# Designing a minibinder for a DUF3224 domain-containing protein

A site built largely from β-strands poses two chemical problems. Strand edges need backbone hydrogen-bond partners, while the side chains around them, here a mixture of aromatic, aliphatic and acidic groups, need neighbors of suitable shape and charge. The target is a DUF3224 domain-containing protein from Streptacidiphilus, and an 82-residue minibinder meets it with its first strand, its second helix and its loops. All structures and outcomes here come from a structural model, so they are plausible predictions that no measurement has confirmed.

Target sequence: MADPSASPAPGSYLVGTDTDYDGDHTSHSAQAVGTDHLYCLITEAPTTGTCSAEIELGTAMLISDGSTQDLSANGAMTFPITNGTGRFAGVHGTVTVTGVTGTNNSDFTITYSR

Starting binder: ETITLYADDLPLDFDEAVAKLSVFAEQRGWRLFEDPDGELVYVEDPDGNVLAISPDGDFDFFRRRERLPVADAFELLRYLAA

Here is the predicted structure of the unmutated complex.
Amino acid sequence: MADPSASPAPGSYLVGTDTDYDGDHTSHSAQAVGTDHLYCLITEAPTTGTCSAEIELGTAMLISDGSTQDLSANGAMTFPITNGTGRFAGVHGTVTVTGVTGTNNSDFTITYSR
Amino acid sequence: ETITLYADDLPLDFDEAVAKLSVFAEQRGWRLFEDPDGELVYVEDPDGNVLAISPDGDFDFFRRRERLPVADAFELLRYLAA
């Protein structure tokens, strides 16, 4: 009934969690360096939503407070970094999420500054 | 400054996910119950907000009825990833 592959209706949510490794899909650390979490409220069928995200690296976070995203896009998705904690306090920037073909995994390129 | 991360879908099997969610729900007074067809497990907070999880090992949560606050969703997701 609640098929994850089915297109969600407006007012529905999509959530996700990844384990993050330092590097990219071709060369990355053996041990995890963090986690990230995604929450998207679907606002327009079939796959447009307002998404919030957090990337936890140790005890510090990079935060995306909300942005409009097309979840069906096959290209890179770009999230604004609007906040941070710990060593990331006061930062701004972007996270570019590029899917790894043939998997449910992605490479993140995070650019930030104060 | 630039950081590159490889994001790997959380590798949590269904039985392990259900066990973690059972503890999470008990600690917070949430309810946990299964879909009659056995394909989904539901976690319901005291306000009636519902999340579902799939037994397929990849975690996608779909809320069916009422809005779950993003903070509560992230608390649950952090718990599952711990």

## The first strand and second helix

Step 1. Binder strand residue D9 lies near the like-charged target D18 and makes a backbone hydrogen bond to target N105, while helix residue A73 touches target Y39. What do the mutations D9→P and A73→V do?

Prediction: The calculation finds little difference, and the starting design stays. P9 rests against target N104 and N105, and V73 still meets target Y39. Removing the charge pairing brings no evident net benefit here.

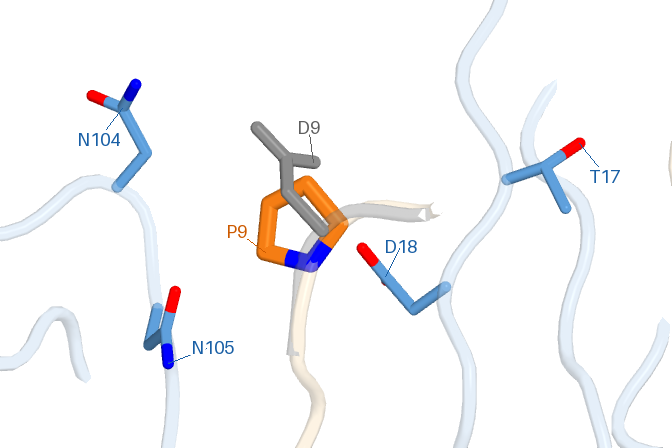
D9→P near target D18, N104 and N105, with the old side chain gray, the new one orange and target residues blue. Only one of the repeated predictions is pictured each time, with dashes for its possible hydrogen bonds; the description keeps to bonds found in a majority of the models.

Step 2. Binder loop residue L10 touches target T17 and pairs with its backbone. On the helix, F74 covers target H37, L38, Y39, S52, A53 and E54. How do L10→M and F74→N fare?

Prediction: The variant is predicted to bind worse than the start. M10 keeps only the backbone bond, and N74 just grazes target Y39 and S52. A small amide probably cannot replace a broad ring, though either mutation may contribute.

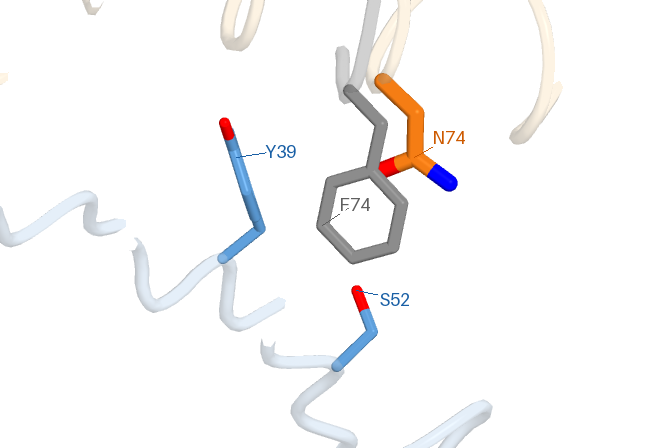
F74→N beside target Y39 and S52, with the old binder laid onto the new pose.

Step 3. Binder E1 opens the strand, touching and hydrogen-bonding to target Y112. Helix residue L77 contacts target V15 and H37, beside the patch under binder F74. What follows from E1→R, F74→Y and L77→M?

Prediction: This combination underperforms in silico. R1 keeps the backbone pairing but loses the additional hydrogen bond, Y74 retains only target Y39 and E54, and M77 trades target H37 for Y39. The added hydroxyl may unsettle the ring, although its effect is not isolated.

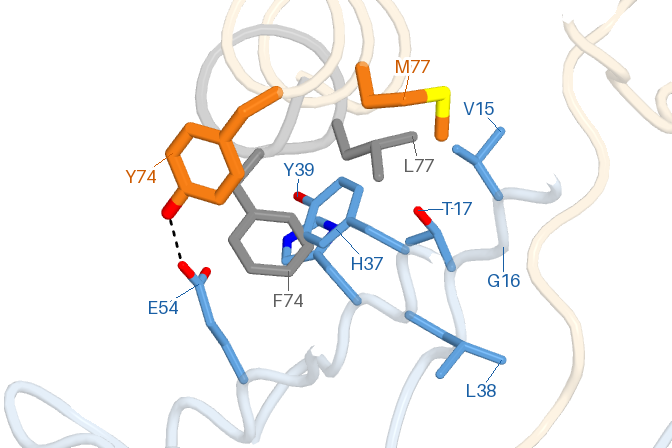
F74→Y and L77→M among target V15, H37, L38, Y39 and E54.

Step 4. Binder strand residue I3 nestles among target F88, I110 and Y112, loop residue D58 brushes target N104, and L77 spans target V15 and H37. What is the effect of I3→T, D58→E and L77→I?

Prediction: They are predicted to destabilize the complex. T3 keeps only target I110, I77 keeps only target V15, and E58 has no lasting partner. Threonine is plausibly too small and polar for the aromatic cluster.

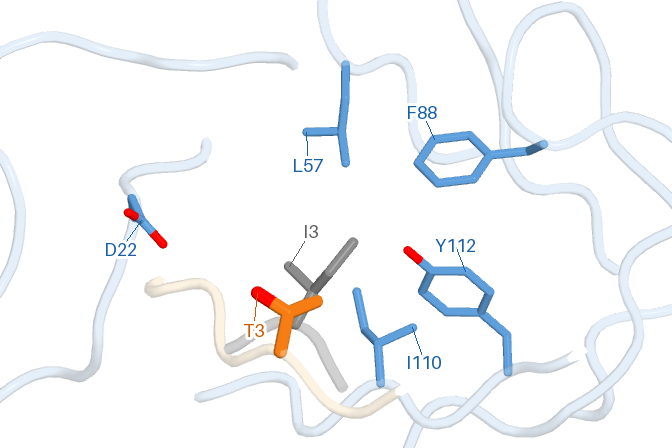
I3→T with target L57, F88, I110 and Y112.

Step 5. The side chain of binder strand residue L5 meets target D20, L57, F108 and I110, and D9 sits near target D18. Helix residue R78 touches target H37 and E56 and forms a salt bridge with target E54. How does the design respond to L5→I, D9→L and R78→N?

Prediction: It is predicted to bind more weakly. I5 loses target I110, and N78 hydrogen-bonds to target H37 and E54 in place of the salt bridge. These losses may outweigh the new contacts of L9 with target D18 and N104.

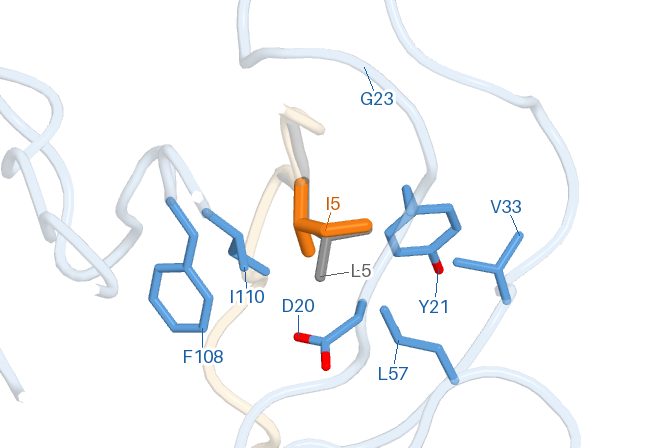
L5→I among target D20, L57, F108 and I110.

Step 6. Binder loop residue E66 has no steady partner, whereas F74 lies across the target patch that includes Y39 and E54. What happens with E66→L and F74→E?

Prediction: The pair is strongly disfavored by the calculation. The binder cannot be placed reliably, so no new contacts can be read. A likely cause is the replacement of a nonpolar ring with a negative charge beside target E54.

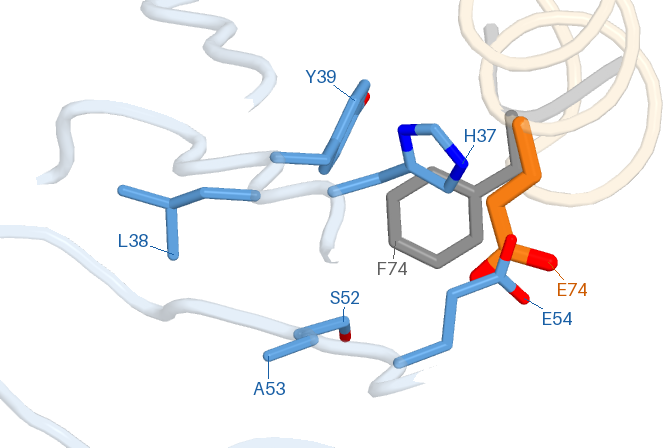
F74→E near target H37, Y39 and E54, with the variant laid onto the earlier design's pose.

Step 7. Binder I3 contacts target F88, I110 and Y112, and L77 contacts target V15 and H37. What comes of I3→E with L77→I?

Prediction: Binding is predicted to be worse. E3 gains a salt bridge to target R87 and a hydrogen bond to target Y112, but its side chain leaves target F88 and I110. Since I77 keeps its partners, the lost nonpolar contact at position 3 is the likelier cause.

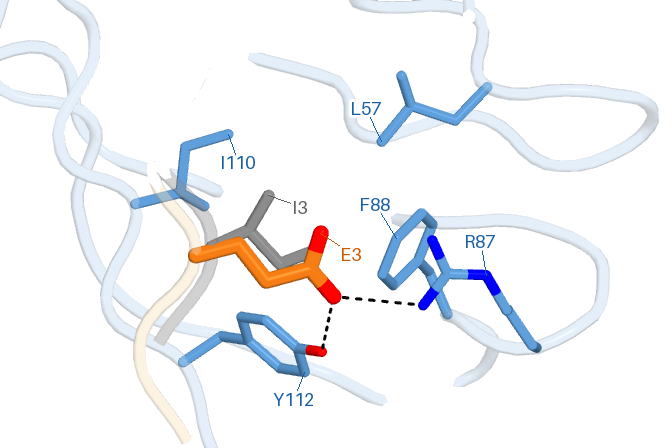
I3→E with target R87, F88, I110 and Y112.

Step 8. Binder E1 pairs with target Y112, loop residue R64 skims target M1, and helix residue V70 leans on target Y39. Where do E1→P, R64→D and V70→K lead?

Prediction: The variant is predicted to bind more tightly and becomes the best design so far, carrying all three mutations forward. P1 keeps the backbone pairing, D64 grazes target G11, and K70 holds target Y39 while hydrogen-bonding to target S52. Binder L51 and A81 also gain target Y13 and T35, respectively. Lysine's long stem and polar tip may suit this spot, but the credit is shared.

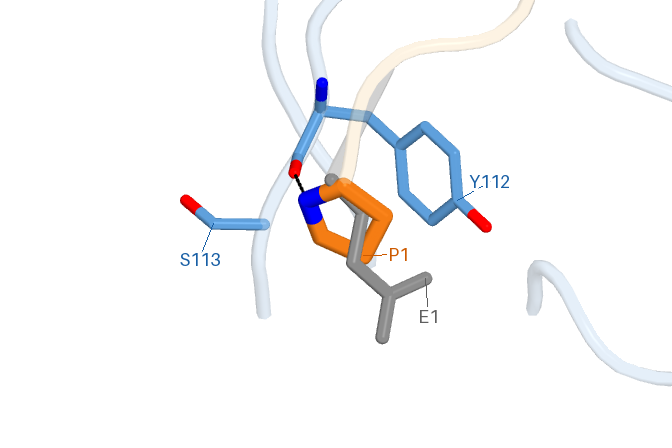
E1→P beside target Y112 and S113.

Step 9. Binder P1 pairs with target Y112, strand residue A7 touches target D18 and F108, and F74 covers the patch around target Y39. How do P1→I, A7→Y and F74→R compare with the best design so far?

Prediction: They underperform by a wide margin in silico. I1 preserves the pairing and Y7 adds a hydrogen bond to target S106, but binder I3 loses target F88 and Y112. R74 forms a salt bridge with target E54 while abandoning much of the patch, which suggests that charge pairing cannot replace the ring.

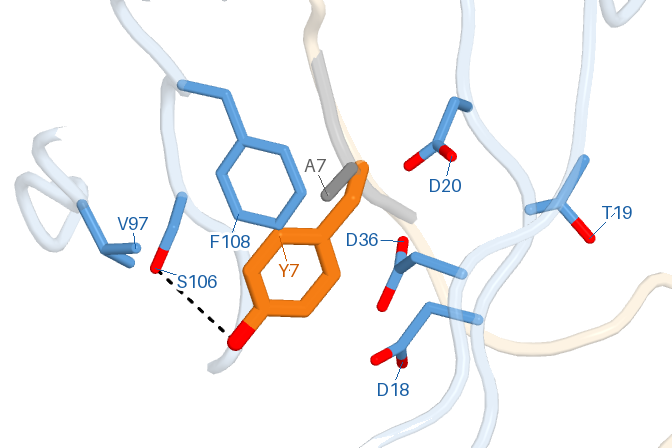
A7→Y near target D18, S106 and F108.

## The loops and neighboring strands

Step 10. Binder V50, in the fourth strand, makes a backbone hydrogen bond to target Y13. Loop residues F61 and R67 touch that tyrosine too, and R67 also reaches target G11 and L41. What do V50→P, F61→P and R67→G change?

Prediction: Modelled binding is about the same, and the mutations are not kept. P50 loses steady contact, P61 meets target S12 and Y13, and G67 only brushes target G11 and Y13. The original side chains apparently contribute little that is essential.

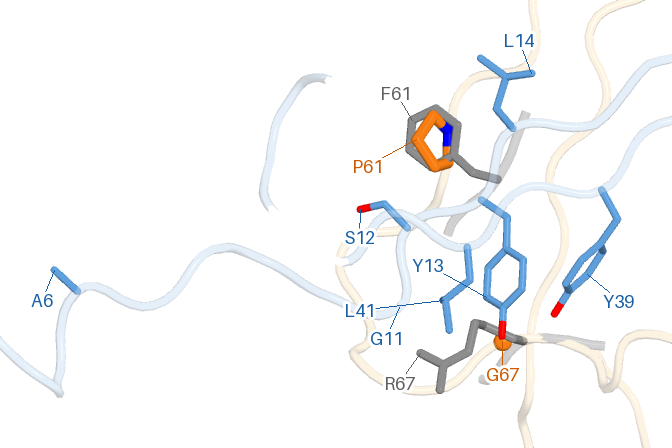
F61→P and R67→G around target G11, S12, Y13 and L41.

Step 11. Binder L10 pairs with target T17, Y42 in the third strand grazes target A2, and loop residue L68 makes backbone hydrogen bonds to target Y13 and Y39. What results from L10→D, Y42→R and L68→I?

Prediction: The calculation disfavors the set. D10 and R42 have no stable partners, and I68 makes only glancing contact with target Y39. Lost backbone bonds may explain the result, as a new side chain can shift the main chain.

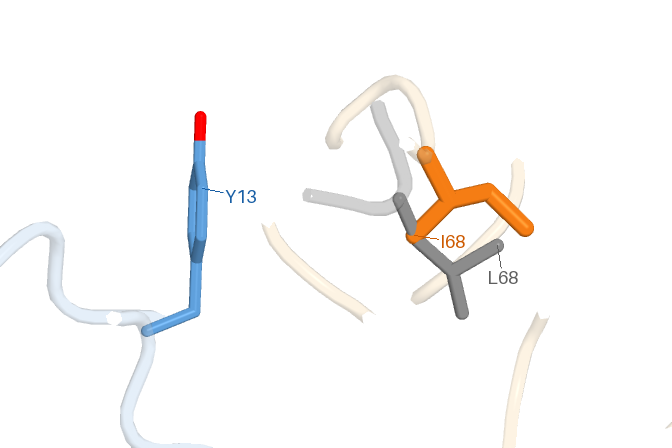
L68→I beside target Y13.

Step 12. Binder L5 sits against target D20, L57, F108 and I110, D64 skims target G11, and L77 now touches target V15, G16, T17 and H37. How do L5→F, D64→N and L77→I fare?

Prediction: The variant is predicted to bind far more weakly. The F5 ring reaches target V33 but leaves target F108, and binder I3 loses target F88. N64 meets target Y13, while I77 keeps only target V15. The bulky ring may displace the strand, compounding the losses at the helix.

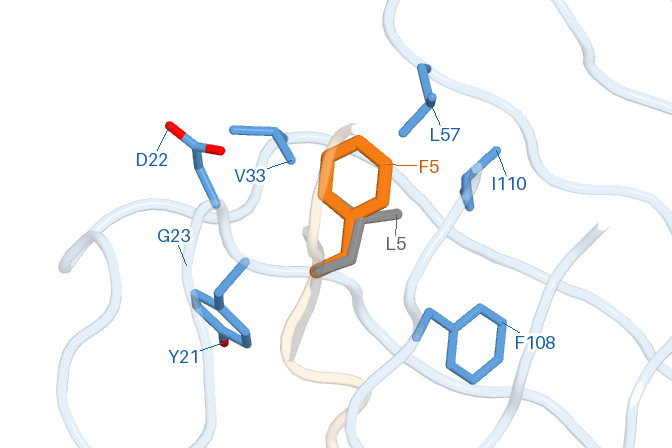
L5→F among target V33, L57, F108 and I110.

Step 13. Binder A52, in the fourth strand, has no regular partner, while R67 bonds to the backbone of target G11 and touches target Y13 and L41. What about A52→L with R67→P?

Prediction: The variant performs comparably in silico and is set aside. L52 brushes target Y13, P67 stays against it, and binder L51 gains a backbone hydrogen bond to it. Arginine again seems dispensable at position 67.

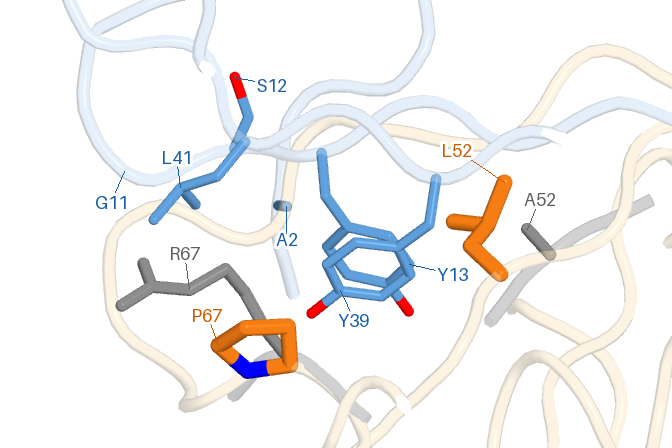
R67→P and A52→L near target G11, Y13 and L41.

## The first strand and its flanks

Step 14. Binder strand residue D8 pairs with target T19, touches target Y21 and hydrogen-bonds to target N105. P1 meets target Y112, and F61 meets target Y13. What is the effect of P1→M, D8→E and F61→H?

Prediction: Predicted binding hardly moves, so none is retained. M1 keeps the same contacts, E8 moves its side-chain hydrogen bond to target Y21, and H61 turns toward target A6, P8 and L14. These look like roughly even exchanges.

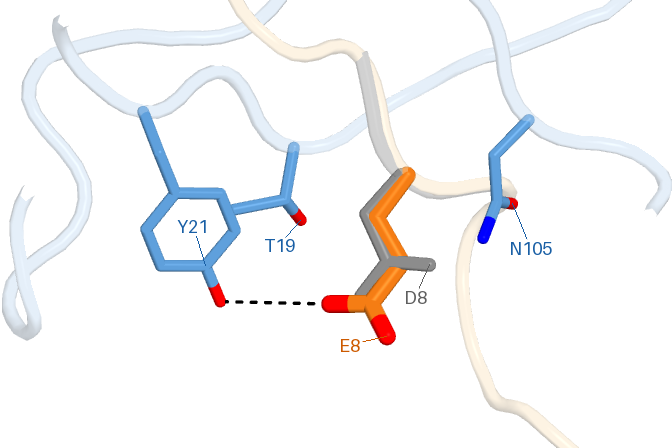
D8→E with target T19, Y21 and N105.

Step 15. Binder D8 lies against target Y21 and N105, D9 contacts target N104 and N105 near target D18, and A73 touches target Y39. What happens when D8→E, D9→P and A73→V are combined?

Prediction: Together they are predicted to stabilize the complex, and all enter the best design so far. E8 rests on target Y21 and N105, P9 on target N104 and N105, and V73 on target V15 and Y39. Relief of repulsion from target D18 may help, yet the same relief gives no gain in step 1. The benefit seems to depend on context, and the contacts do not fully explain it.

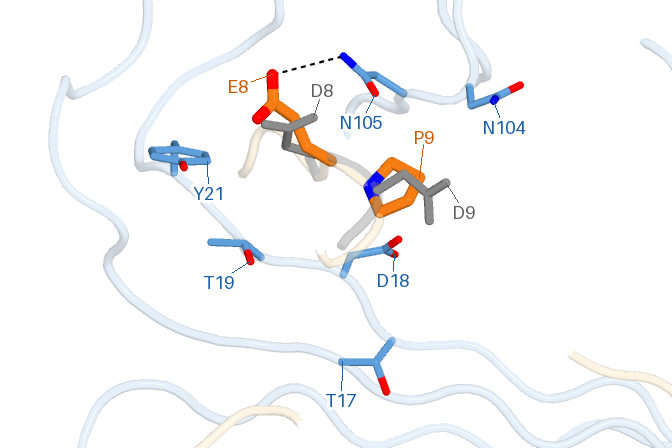
D8→E and D9→P near target D18, Y21, N104 and N105.

Step 16. In the middle of the binder strand, L5 touches target D20, L57 and I110; Y6 meets target Y21, D24, H25, H28 and N105; and A7 meets target D18 and F108. What follows from L5→S, Y6→H and A7→Y?

Prediction: This variant is predicted to bind worse. S5 hydrogen-bonds to the backbone of target Y21, H6 bonds to target S106 and D107, and Y7 extends to target D20, V97 and S106. The added polar bonds probably fail to repay the loss of leucine's nonpolar contacts.

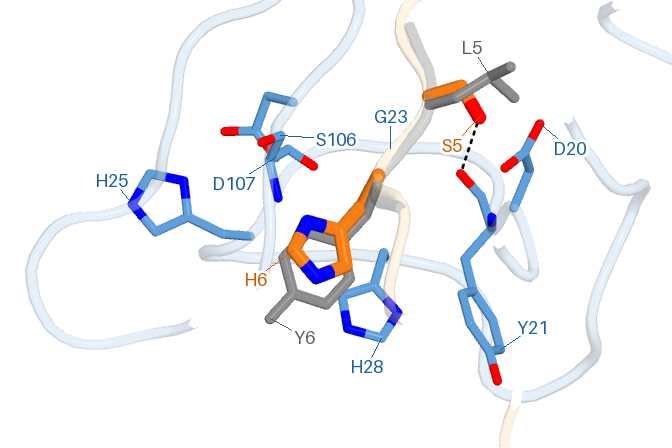
Y6→H and L5→S with target Y21, H25, H28, S106 and D107.

Step 17. Binder strand residue T4 touches target G23 and pairs with its backbone, while loop residue P69 has no steady partner. What do T4→L and P69→A do?

Prediction: The pair outperforms the best design so far in silico, and both mutations are kept. L4 maintains the pairing and also reaches target T109, while A69 remains without a partner. The longer nonpolar side chain is a plausible cause, though an indirect effect of the loop is possible.

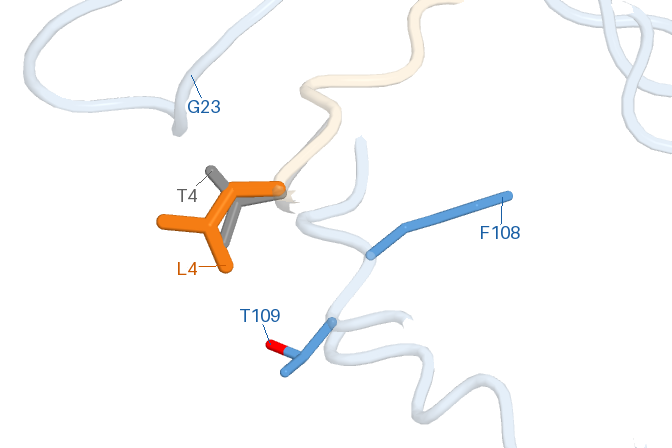
T4→L beside target G23, F108 and T109.

## The whole interface

The design from step 17 is the best overall and is predicted to bind far better than the start, with a confidently modelled interface. It carries E1→P, T4→L, D8→E, D9→P, R64→D, P69→A, V70→K and A73→V.

Final binder: PTILLYAEPLPLDFDEAVAKLSVFAEQRGWRLFEDPDGELVYVEDPDGNVLAISPDGDFDFFRDRERLAKADVFELLRYLAA

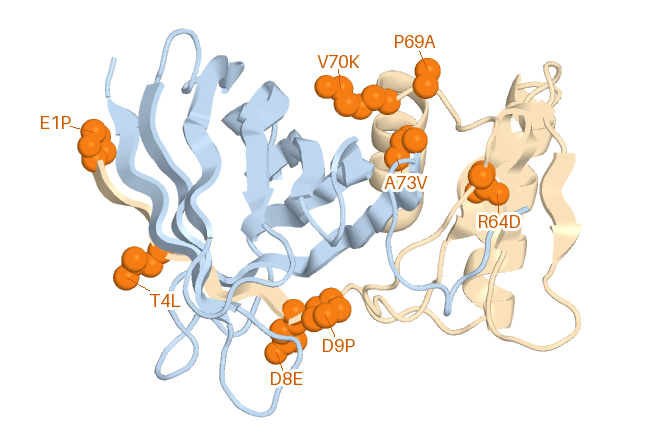
The final complex, with the target pale blue, the binder pale orange and side chains that differ from the start as orange spheres.

The predictions favor a binder whose residues 1 to 10 make backbone bonds on both sides, along target T17 to G23 and S106 to Y112. This stretch does best with isoleucine at 3 and leucine at 5, facing the target's hydrophobic L57, F88, F108 and I110. Binder Y6 supplies broad aromatic contact, while L4, E8 and P9 are favored in the combinations tried.

On the binder helix, the predictions favor phenylalanine at 74, supported by leucine at 77, arginine at 78 opposite target E54, and lysine at 70, which in the final model forms a salt bridge with target D65. Binder positions 1, 61 and 67 appear more tolerant.

The changes to avoid, each inferred from grouped mutations, are polar or charged replacements at binder positions 3 and 74, a different size or branching at 5 and 77, and loop changes that break the backbone bond at 10. In these models, a new hydrogen bond or salt bridge does not make up for losing a well-fitted nonpolar side chain at 3, 5 or 74.